The target is a bacterial protein containing a DUF4242 domain. Its binding site spans helices, strands and loops, and the binder is a nanobody.

Target: MTQRIKLIWDFRGPDAKEIAEHHAIHLQEFAIREKLSRNEIDCEFGNDSHWMACMTVSEEEMIKVRDALRPHRGVMA

Starting binder: QVQLVESGGGLVQPGGSLRLSCAASGSDSELYPMGWYRQAPGEQRESVASMFYGGFPYYADSVKGRFTISRDNAKNTVALQMNSLKPEDTAVYYCHALDRGSDGNESYWGQGTQVTVSS

Computed backbone of the complex, before any changes:
């Protein structure tokens, strides 16, 4: 059974959306460079001053992403 | 309070080089990623290069192979070596850092430094 984990980067403040969108692009480049094959990357709205960049990864790849990019939190997907 | 101080912008001819530097002070927490955005007149601000935790660089496709980001963690500085500059690289370049304080990631920006590539 392969478990999926959504890794989350929180961005706060008036430019949160802009920064979250750019961070998602960085996550895509990391996934390509590291040859990660089972991921989903997206941005999510929290509220007017809170946006998230999210990367859903397999359990097998989670440690590499966590240690290299240090998401703020993770949740089961 | 985080402060980012930029240097190194200027006017150069096409094919020339510049080195931007940004020093960060005032943070009790780790600053990452640290990197560079740019904005040309009438354009949206775009990410140019970032240094993620653990030394993983990101580069925009338009600058790969020409720009190199480096970071000195002991001095909390990030630099951008810009080679083979093109008129399309003309923009205000902003240093950017994320402070991973207890309330989540807040963005900090430098004042911007003008880079102009013109013959």
């Amino acid at each position: 059974m392969t478990q999926r984990i959504k890794l989350i980067w929180d961005f706060r403040g008036p430019d949160a959306k802009e920064i979250a969108e750019h961070h998602a692009i960085h996550l895509q480049e990391f996934a390509i460079r590291e040859k990660l094959s089972r991921n989903e990357i997206d941005c999510e709205f929290g509220n007017d001053s809170h946006w998230m960049a999210c990367m859903t990864v397999s359990e097998e790849e989670m440690i590499k992403v966590r240690d290299a990019l240090r998401p703020h939190r993770g949740v089961m997907a | 309070q985080v402060q980012l101080v930029e240097s190194g912008g200027g006017l150069v001819q096409p094919g020339g080089s510049l080195r931007l530097s940004c020093a960060a002070s005032g943070s009790d927490s780790e600053l990452y990623p640290m990197g560079w955005y740019r904005q040309a007149p009438g354009e949206q601000r775009e990410s140019v290069a970032s240094m993620f935790y653990g030394g993983f660089p990101y580069y925009a496709d338009s600058v790969k192979g020409r720009f190199t980001i480096s970071r000195d963690n002991a001095k909390n500085t990030v630099a951008l070596q810009m080679n083979s500059l093109k008129p399309e690289d003309t923009a205000v370049y902003y240093c950017h850092a994320l402070d991973r304080g207890s309330d989540g990631n807040e963005s900090y920006w430098g004042q911007g430094t003008q880079v102009t590539v013109s013959s």

Every structure and every change in binding here is a prediction rather than a measurement. Residues are numbered sequentially along each chain, not by an antibody scheme. Each step makes replacements in the running best, initially the starting binder.

## Step 1

Q: Is the E30R, R100Y variant predicted to retain less affinity than the running best?

A: Yes, it retains less. Binder Glu30 forms a salt bridge with target Arg70, and binder Arg100 hydrogen-bonds to that residue's backbone. The variant cannot be placed reliably on the target, so its contacts are unknown, though an arginine at 30 could repel Arg70.

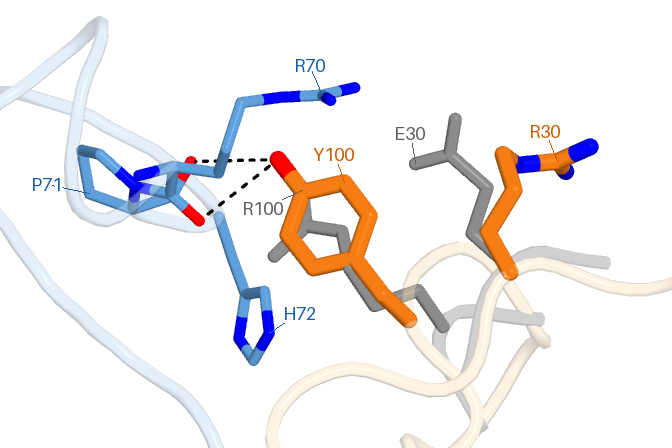
R100Y and E30R near target Arg70, Pro71 and His72, with old side chains gray, new ones orange and target residues blue. Dashes in these pictures mark polar contacts in a single prediction; the text counts only contacts that most of the models share.

## Step 2

Q: In the model, do N105M and E106L tighten or loosen the complex?

A: They tighten it, and both are kept. In the binder's CDR3, Met105 preserves the asparagine's backbone pairing with target Arg12, pairs with Asp10 too, and packs against Trp9, Phe11 and His72. Binder Leu106 rests on target Arg12, which the glutamate only grazes. The added nonpolar contact may help, but neither replacement can be credited alone.

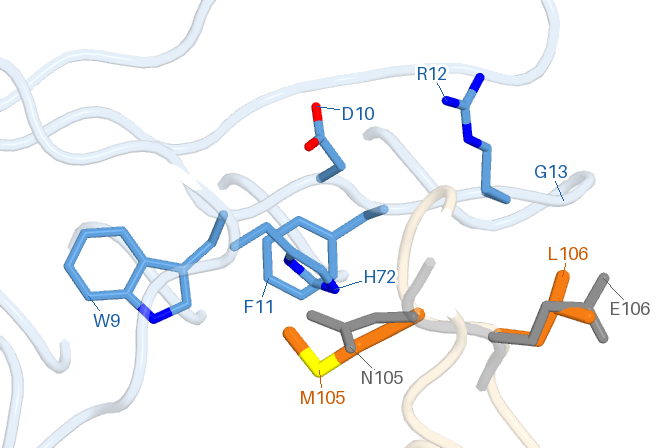
N105M and E106L beside target Trp9 to Gly13 and His72.

## Step 3

Q: Is the Y32F, R100T version a better predicted binder?

A: No, it is far poorer. Binder Tyr32 hydrogen-bonds to the backbone of target Ala68 and Leu69, and binder Arg100 to that of Arg70 and Pro71. Neither new residue keeps a steady contact. Phenylalanine lacks the hydroxyl, and threonine probably lacks the reach.

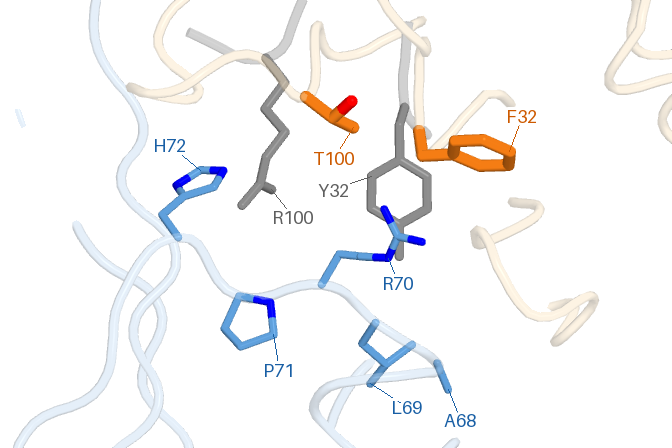
R100T and Y32F beside target Ala68 to His72.

## Step 4

Q: What is the expected effect of F52S and Y53F on binding?

A: Little or none, so the running best stays. In the binder's CDR2, Ser52 trades packing on target His23, His26 and Leu69 for a hydrogen bond to the Ala68 backbone. Binder Phe53 lies against target Arg70 as the tyrosine does. The ring at 52 seems dispensable.

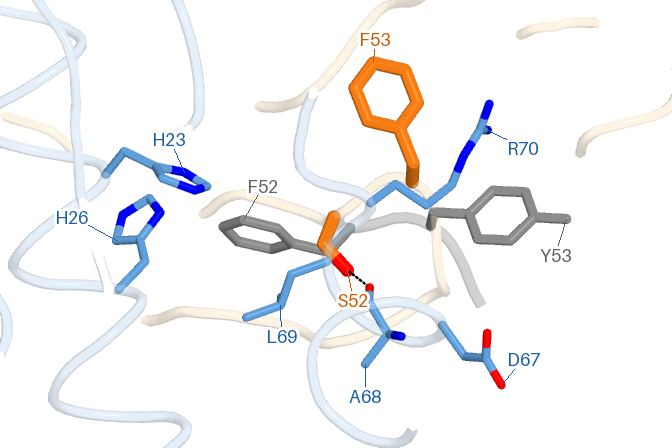
F52S and Y53F near target His23, His26 and Asp67 to Arg70.

## Step 5

Q: Does the Y32A, F56E variant retain less predicted affinity?

A: Yes, it retains less. Binder Ala32 gives up the tyrosine's hydrogen bonds and packing around target Leu69. Binder Glu56 still meets target Arg33, without a salt bridge, but loses the aromatic contact with Phe30. Either loss could be responsible.

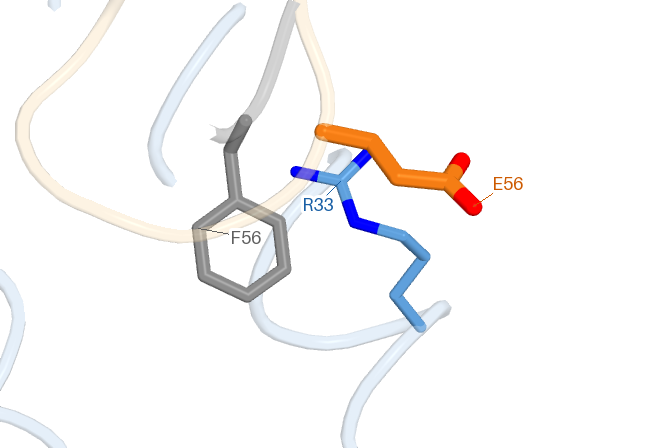
F56E beside target Arg33, with the old binder laid onto the new pose.

## Step 6

Q: Do D103Q and M105D tighten or loosen the modelled complex?

A: They loosen it. Both binder positions keep their backbone bonds, but Asp105 no longer packs on target Trp9 or His72. A carboxylate may sit poorly beside target Phe11 and the like-charged Asp10.

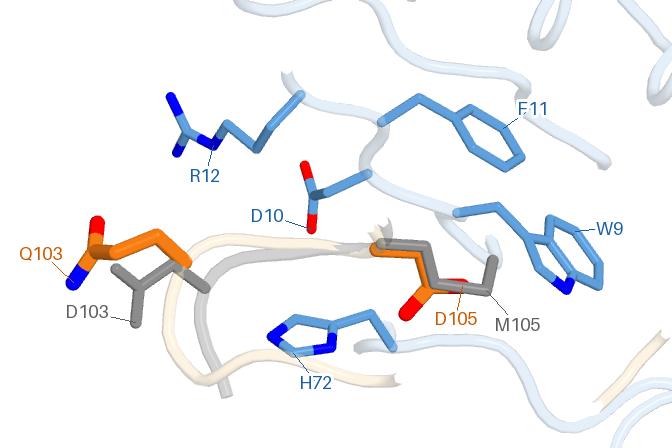
M105D and D103Q beside target Trp9 to Arg12 and His72.

## Step 7

Q: Do F56I and H96W make a better predicted binder?

A: No, a far poorer one. Binder Phe56 lies against target Phe30 and Arg33, and binder His96 against Ile19. The variant has no trustworthy pose, so crowding by the bulky tryptophan is only a guess.

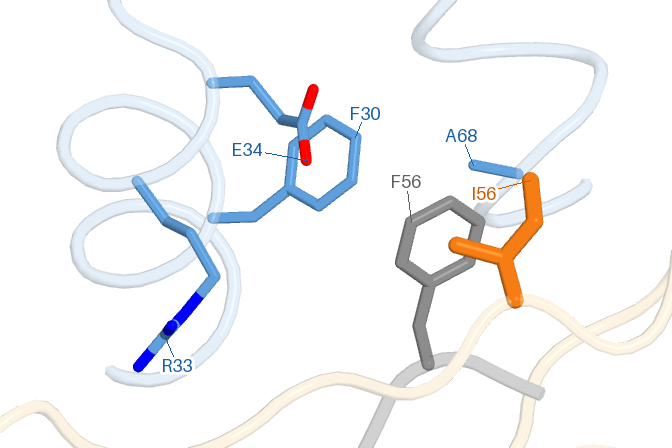
F56I near target Phe30, Arg33, Glu34 and Ala68.

## Step 8

Q: How are F56Y and G101T expected to affect binding?

A: Hardly at all, and neither is kept. Binder Tyr56 preserves the ring's packing on target Phe30 and Arg33. Binder Thr101 loses the glycine's backbone bond to target His72, at no evident cost.

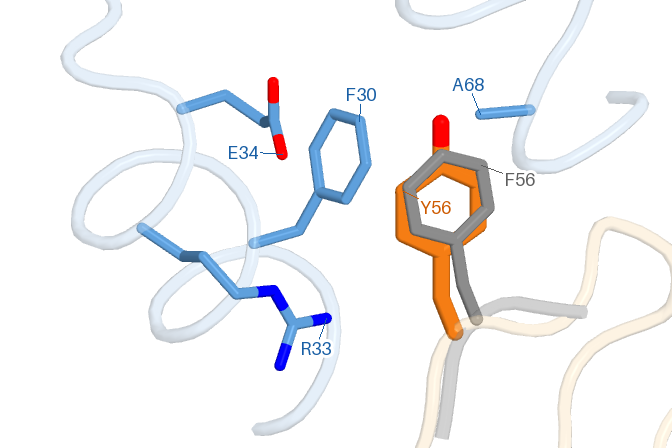
F56Y near target Phe30, Arg33, Glu34 and Ala68.

## Step 9

Q: Is the Y58T, D103K variant predicted to retain less affinity?

A: No, about the same, and the running best stands. Binder Thr58 swaps ring packing on target His26 and Glu29 for a hydrogen bond to His26. Binder position 103 holds target Arg12 through its backbone, which may be why reversing its charge is tolerated.

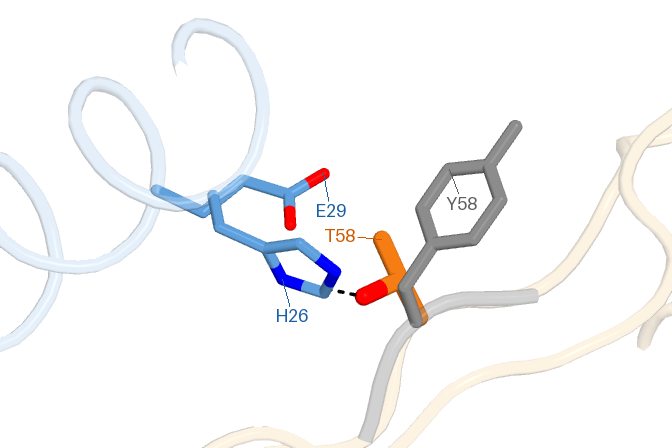
Y58T beside target His26 and Glu29, with the old binder laid onto the new pose.

## Step 10

Q: In the model, do P33E and Y58F tighten or loosen the complex?

A: They tighten it, and both are carried forward. Binder Glu33 hydrogen-bonds to target His26, where the proline has no steady contact, while binder Phe58 keeps the packing on His26 and Glu29. Binder Tyr32 gains contacts with target Trp9 and His23, although binder Glu30 and Tyr53 let go of Arg70. The gain cannot be pinned on one change.

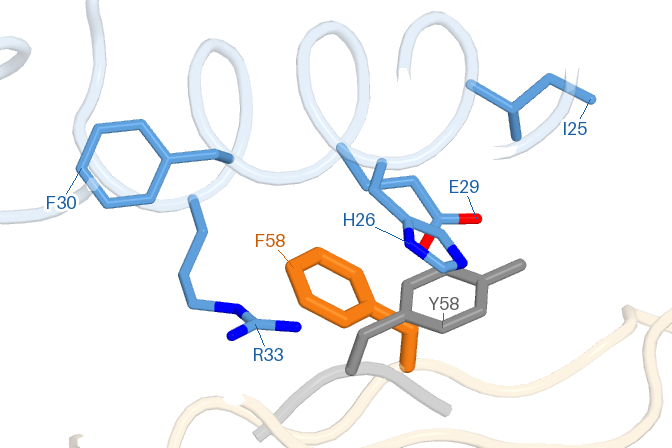
Y58F near target Ile25, His26, Glu29, Phe30 and Arg33.

## Step 11

Q: Is the P57A, S102R version a better predicted binder?

A: No, they are on par, so neither replacement stays. Binder position 57 bonds to target Arg33 through its backbone, which alanine also supplies. Binder position 102 only brushes target His72 with either side chain.

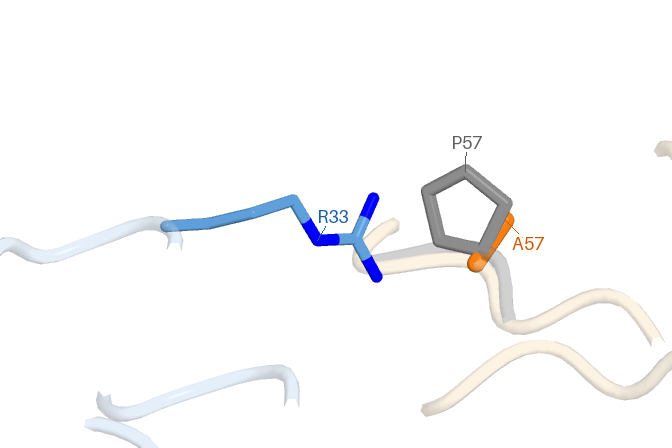
P57A beside target Arg33.

## Step 12

Q: What is the expected effect of P57E and M105S?

A: Essentially none, and the running best is unchanged. Binder Glu57 keeps the backbone bond to target Arg33. Binder Ser105 leaves target His72 but still meets Phe11 and pairs with Asp10 and Arg12, suggesting that methionine's bulk is not essential.

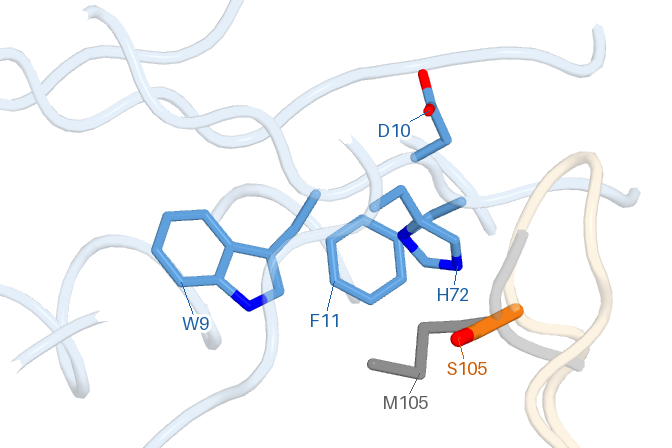
M105S near target Trp9, Asp10, Phe11 and His72.

## Step 13

Q: Does the F56Y, R100L variant retain less predicted affinity?

A: Yes, it retains less. Binder Tyr56 adds hydrogen bonds to target Arg33 and Glu34, but binder Leu100 cannot make the arginine's bonds to the backbone of Arg70 and Pro71. Since F56Y is tolerated in step 8, R100L is the likelier cause.

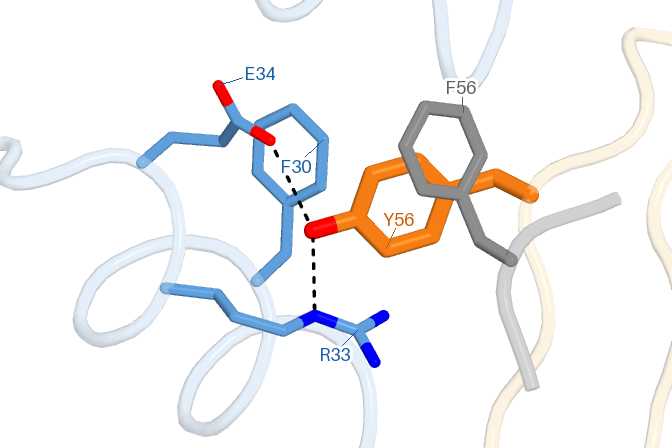
F56Y beside target Phe30, Arg33 and Glu34.

## Step 14

Q: Do F58H and M105G tighten or loosen the modelled complex?

A: Neither, so both are set aside. Binder His58 keeps a ring on target His26 and Glu29, reaches His22 and hydrogen-bonds to Glu29. Binder Gly105 loses all side-chain packing yet still pairs with target Asp10 and Arg12, which points to the backbone as the main contribution there.

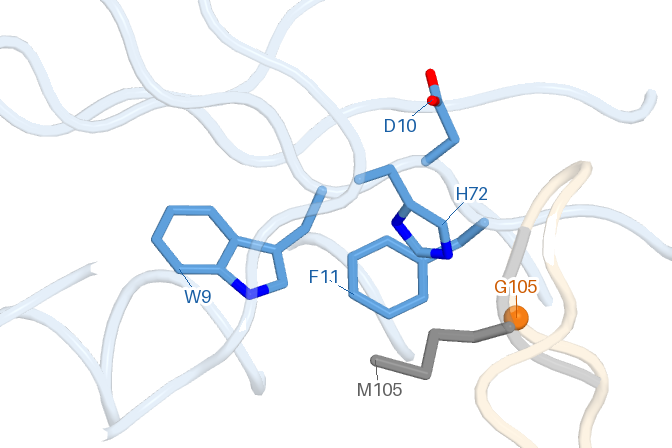
M105G near target Trp9, Asp10, Phe11 and His72.

## Step 15

Q: Do F52L and Y53W make a better predicted binder?

A: Yes, and this becomes the running best. Binder Leu52 largely gives up the phenylalanine's packing on target His23 and Leu69. Binder Trp53 spreads across target Ala68, Leu69 and Arg70, where the tyrosine has no steady contact by now. The broader ring plausibly outweighs the loss, though it is not tested alone.

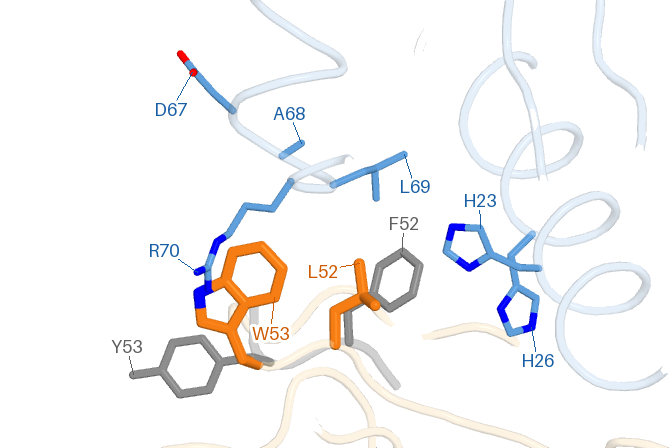
Y53W and F52L near target His23, His26 and Asp67 to Arg70.

## Step 16

Q: How are F58N and R100S expected to affect binding?

A: They are expected to diminish it greatly. Binder Asn58 hydrogen-bonds to target His26 but leaves Glu29. Binder Ser100 loses the arginine's hold on target Arg70 and Pro71. With a small polar residue tolerated at 58 in step 9, suspicion falls mainly on R100S.

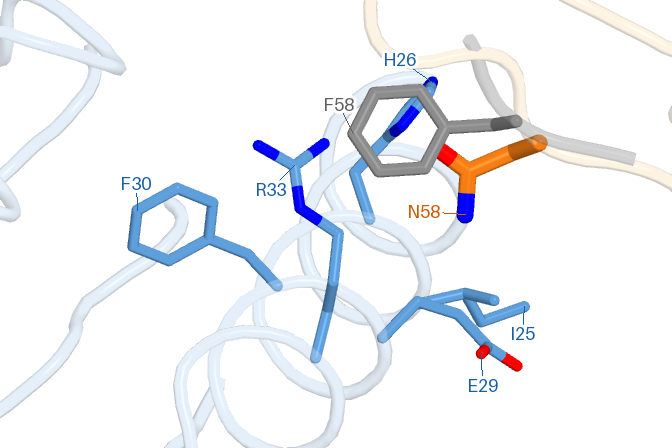
F58N near target Ile25, His26, Glu29, Phe30 and Arg33.

## Step 17

Q: Is the F58A, S107A variant predicted to retain less affinity?

A: Yes, it retains less. Binder Ala58 touches target His26 but not Glu29, and binder Ala107 loses a faint contact with Asp15. Binder Met105 also drops its backbone pairing with target Arg12. Unlike threonine, alanine at 58 offers no hydrogen bond in place of the ring, which may contribute.

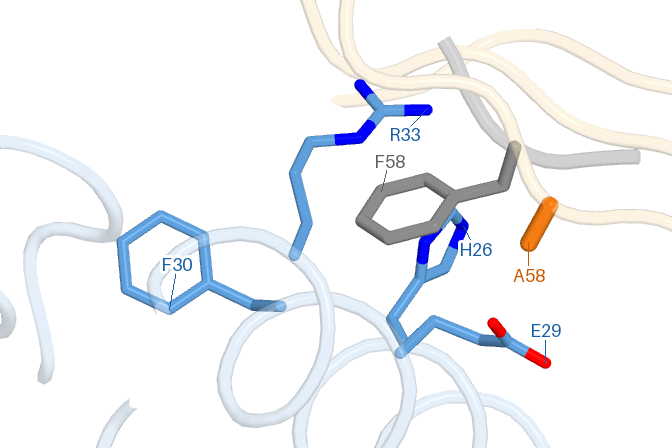
F58A near target His26, Glu29, Phe30 and Arg33.

## What the predictions favor

The overall best comes from step 15 and carries P33E, F52L, Y53W, Y58F, N105M and E106L. It is predicted to bind far better than the starting binder, with a confidently modelled interface.

Final binder: QVQLVESGGGLVQPGGSLRLSCAASGSDSELYEMGWYRQAPGEQRESVASMLWGGFPFYADSVKGRFTISRDNAKNTVALQMNSLKPEDTAVYYCHALDRGSDGMLSYWGQGTQVTVSS

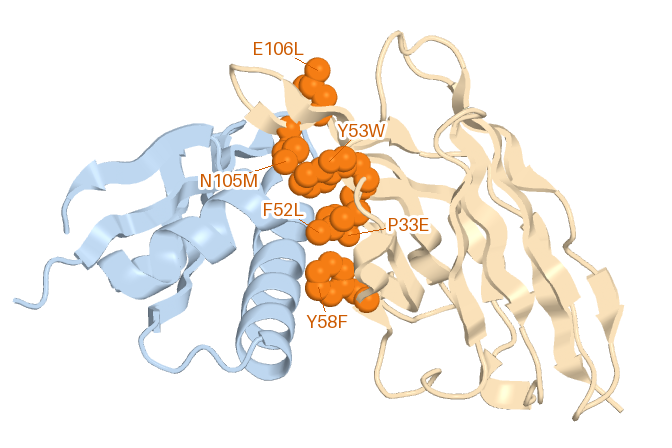
The whole final complex, with the target pale blue, the binder pale orange and side chains that differ from the start as orange spheres.

The predictions favor side chains that hydrogen-bond to the target's backbone from Ala68 to Pro71. Binder Tyr32 and Arg100 do this, the latter despite the like charge of target Arg70. Every variant replacing either fares worse, though always with a second replacement present.

They also favor binder backbone pairing with target Asp10 and Arg12. Methionine, serine and glycine all serve at binder position 105, with leucine at 106 against Arg12. Binder positions 52, 57, 102 and 103 appear more permissive.

Elsewhere they favor a broad ring at binder 53, phenylalanine or tyrosine at 56 against target Phe30, and a ring or hydrogen-bonding threonine at 58 against His26, which binder Glu33 also engages. Binder Arg45 and Lys64 form salt bridges with target Glu18 and Glu29, and binder His96, Leu98 and Trp109 cover Ile19, though of these only His96 is ever varied.

The changes to avoid, on this paired evidence, are replacing binder Tyr32 or Arg100, removing the ring at 56, and introducing alanine at 58, tryptophan at 96 or aspartate at 105.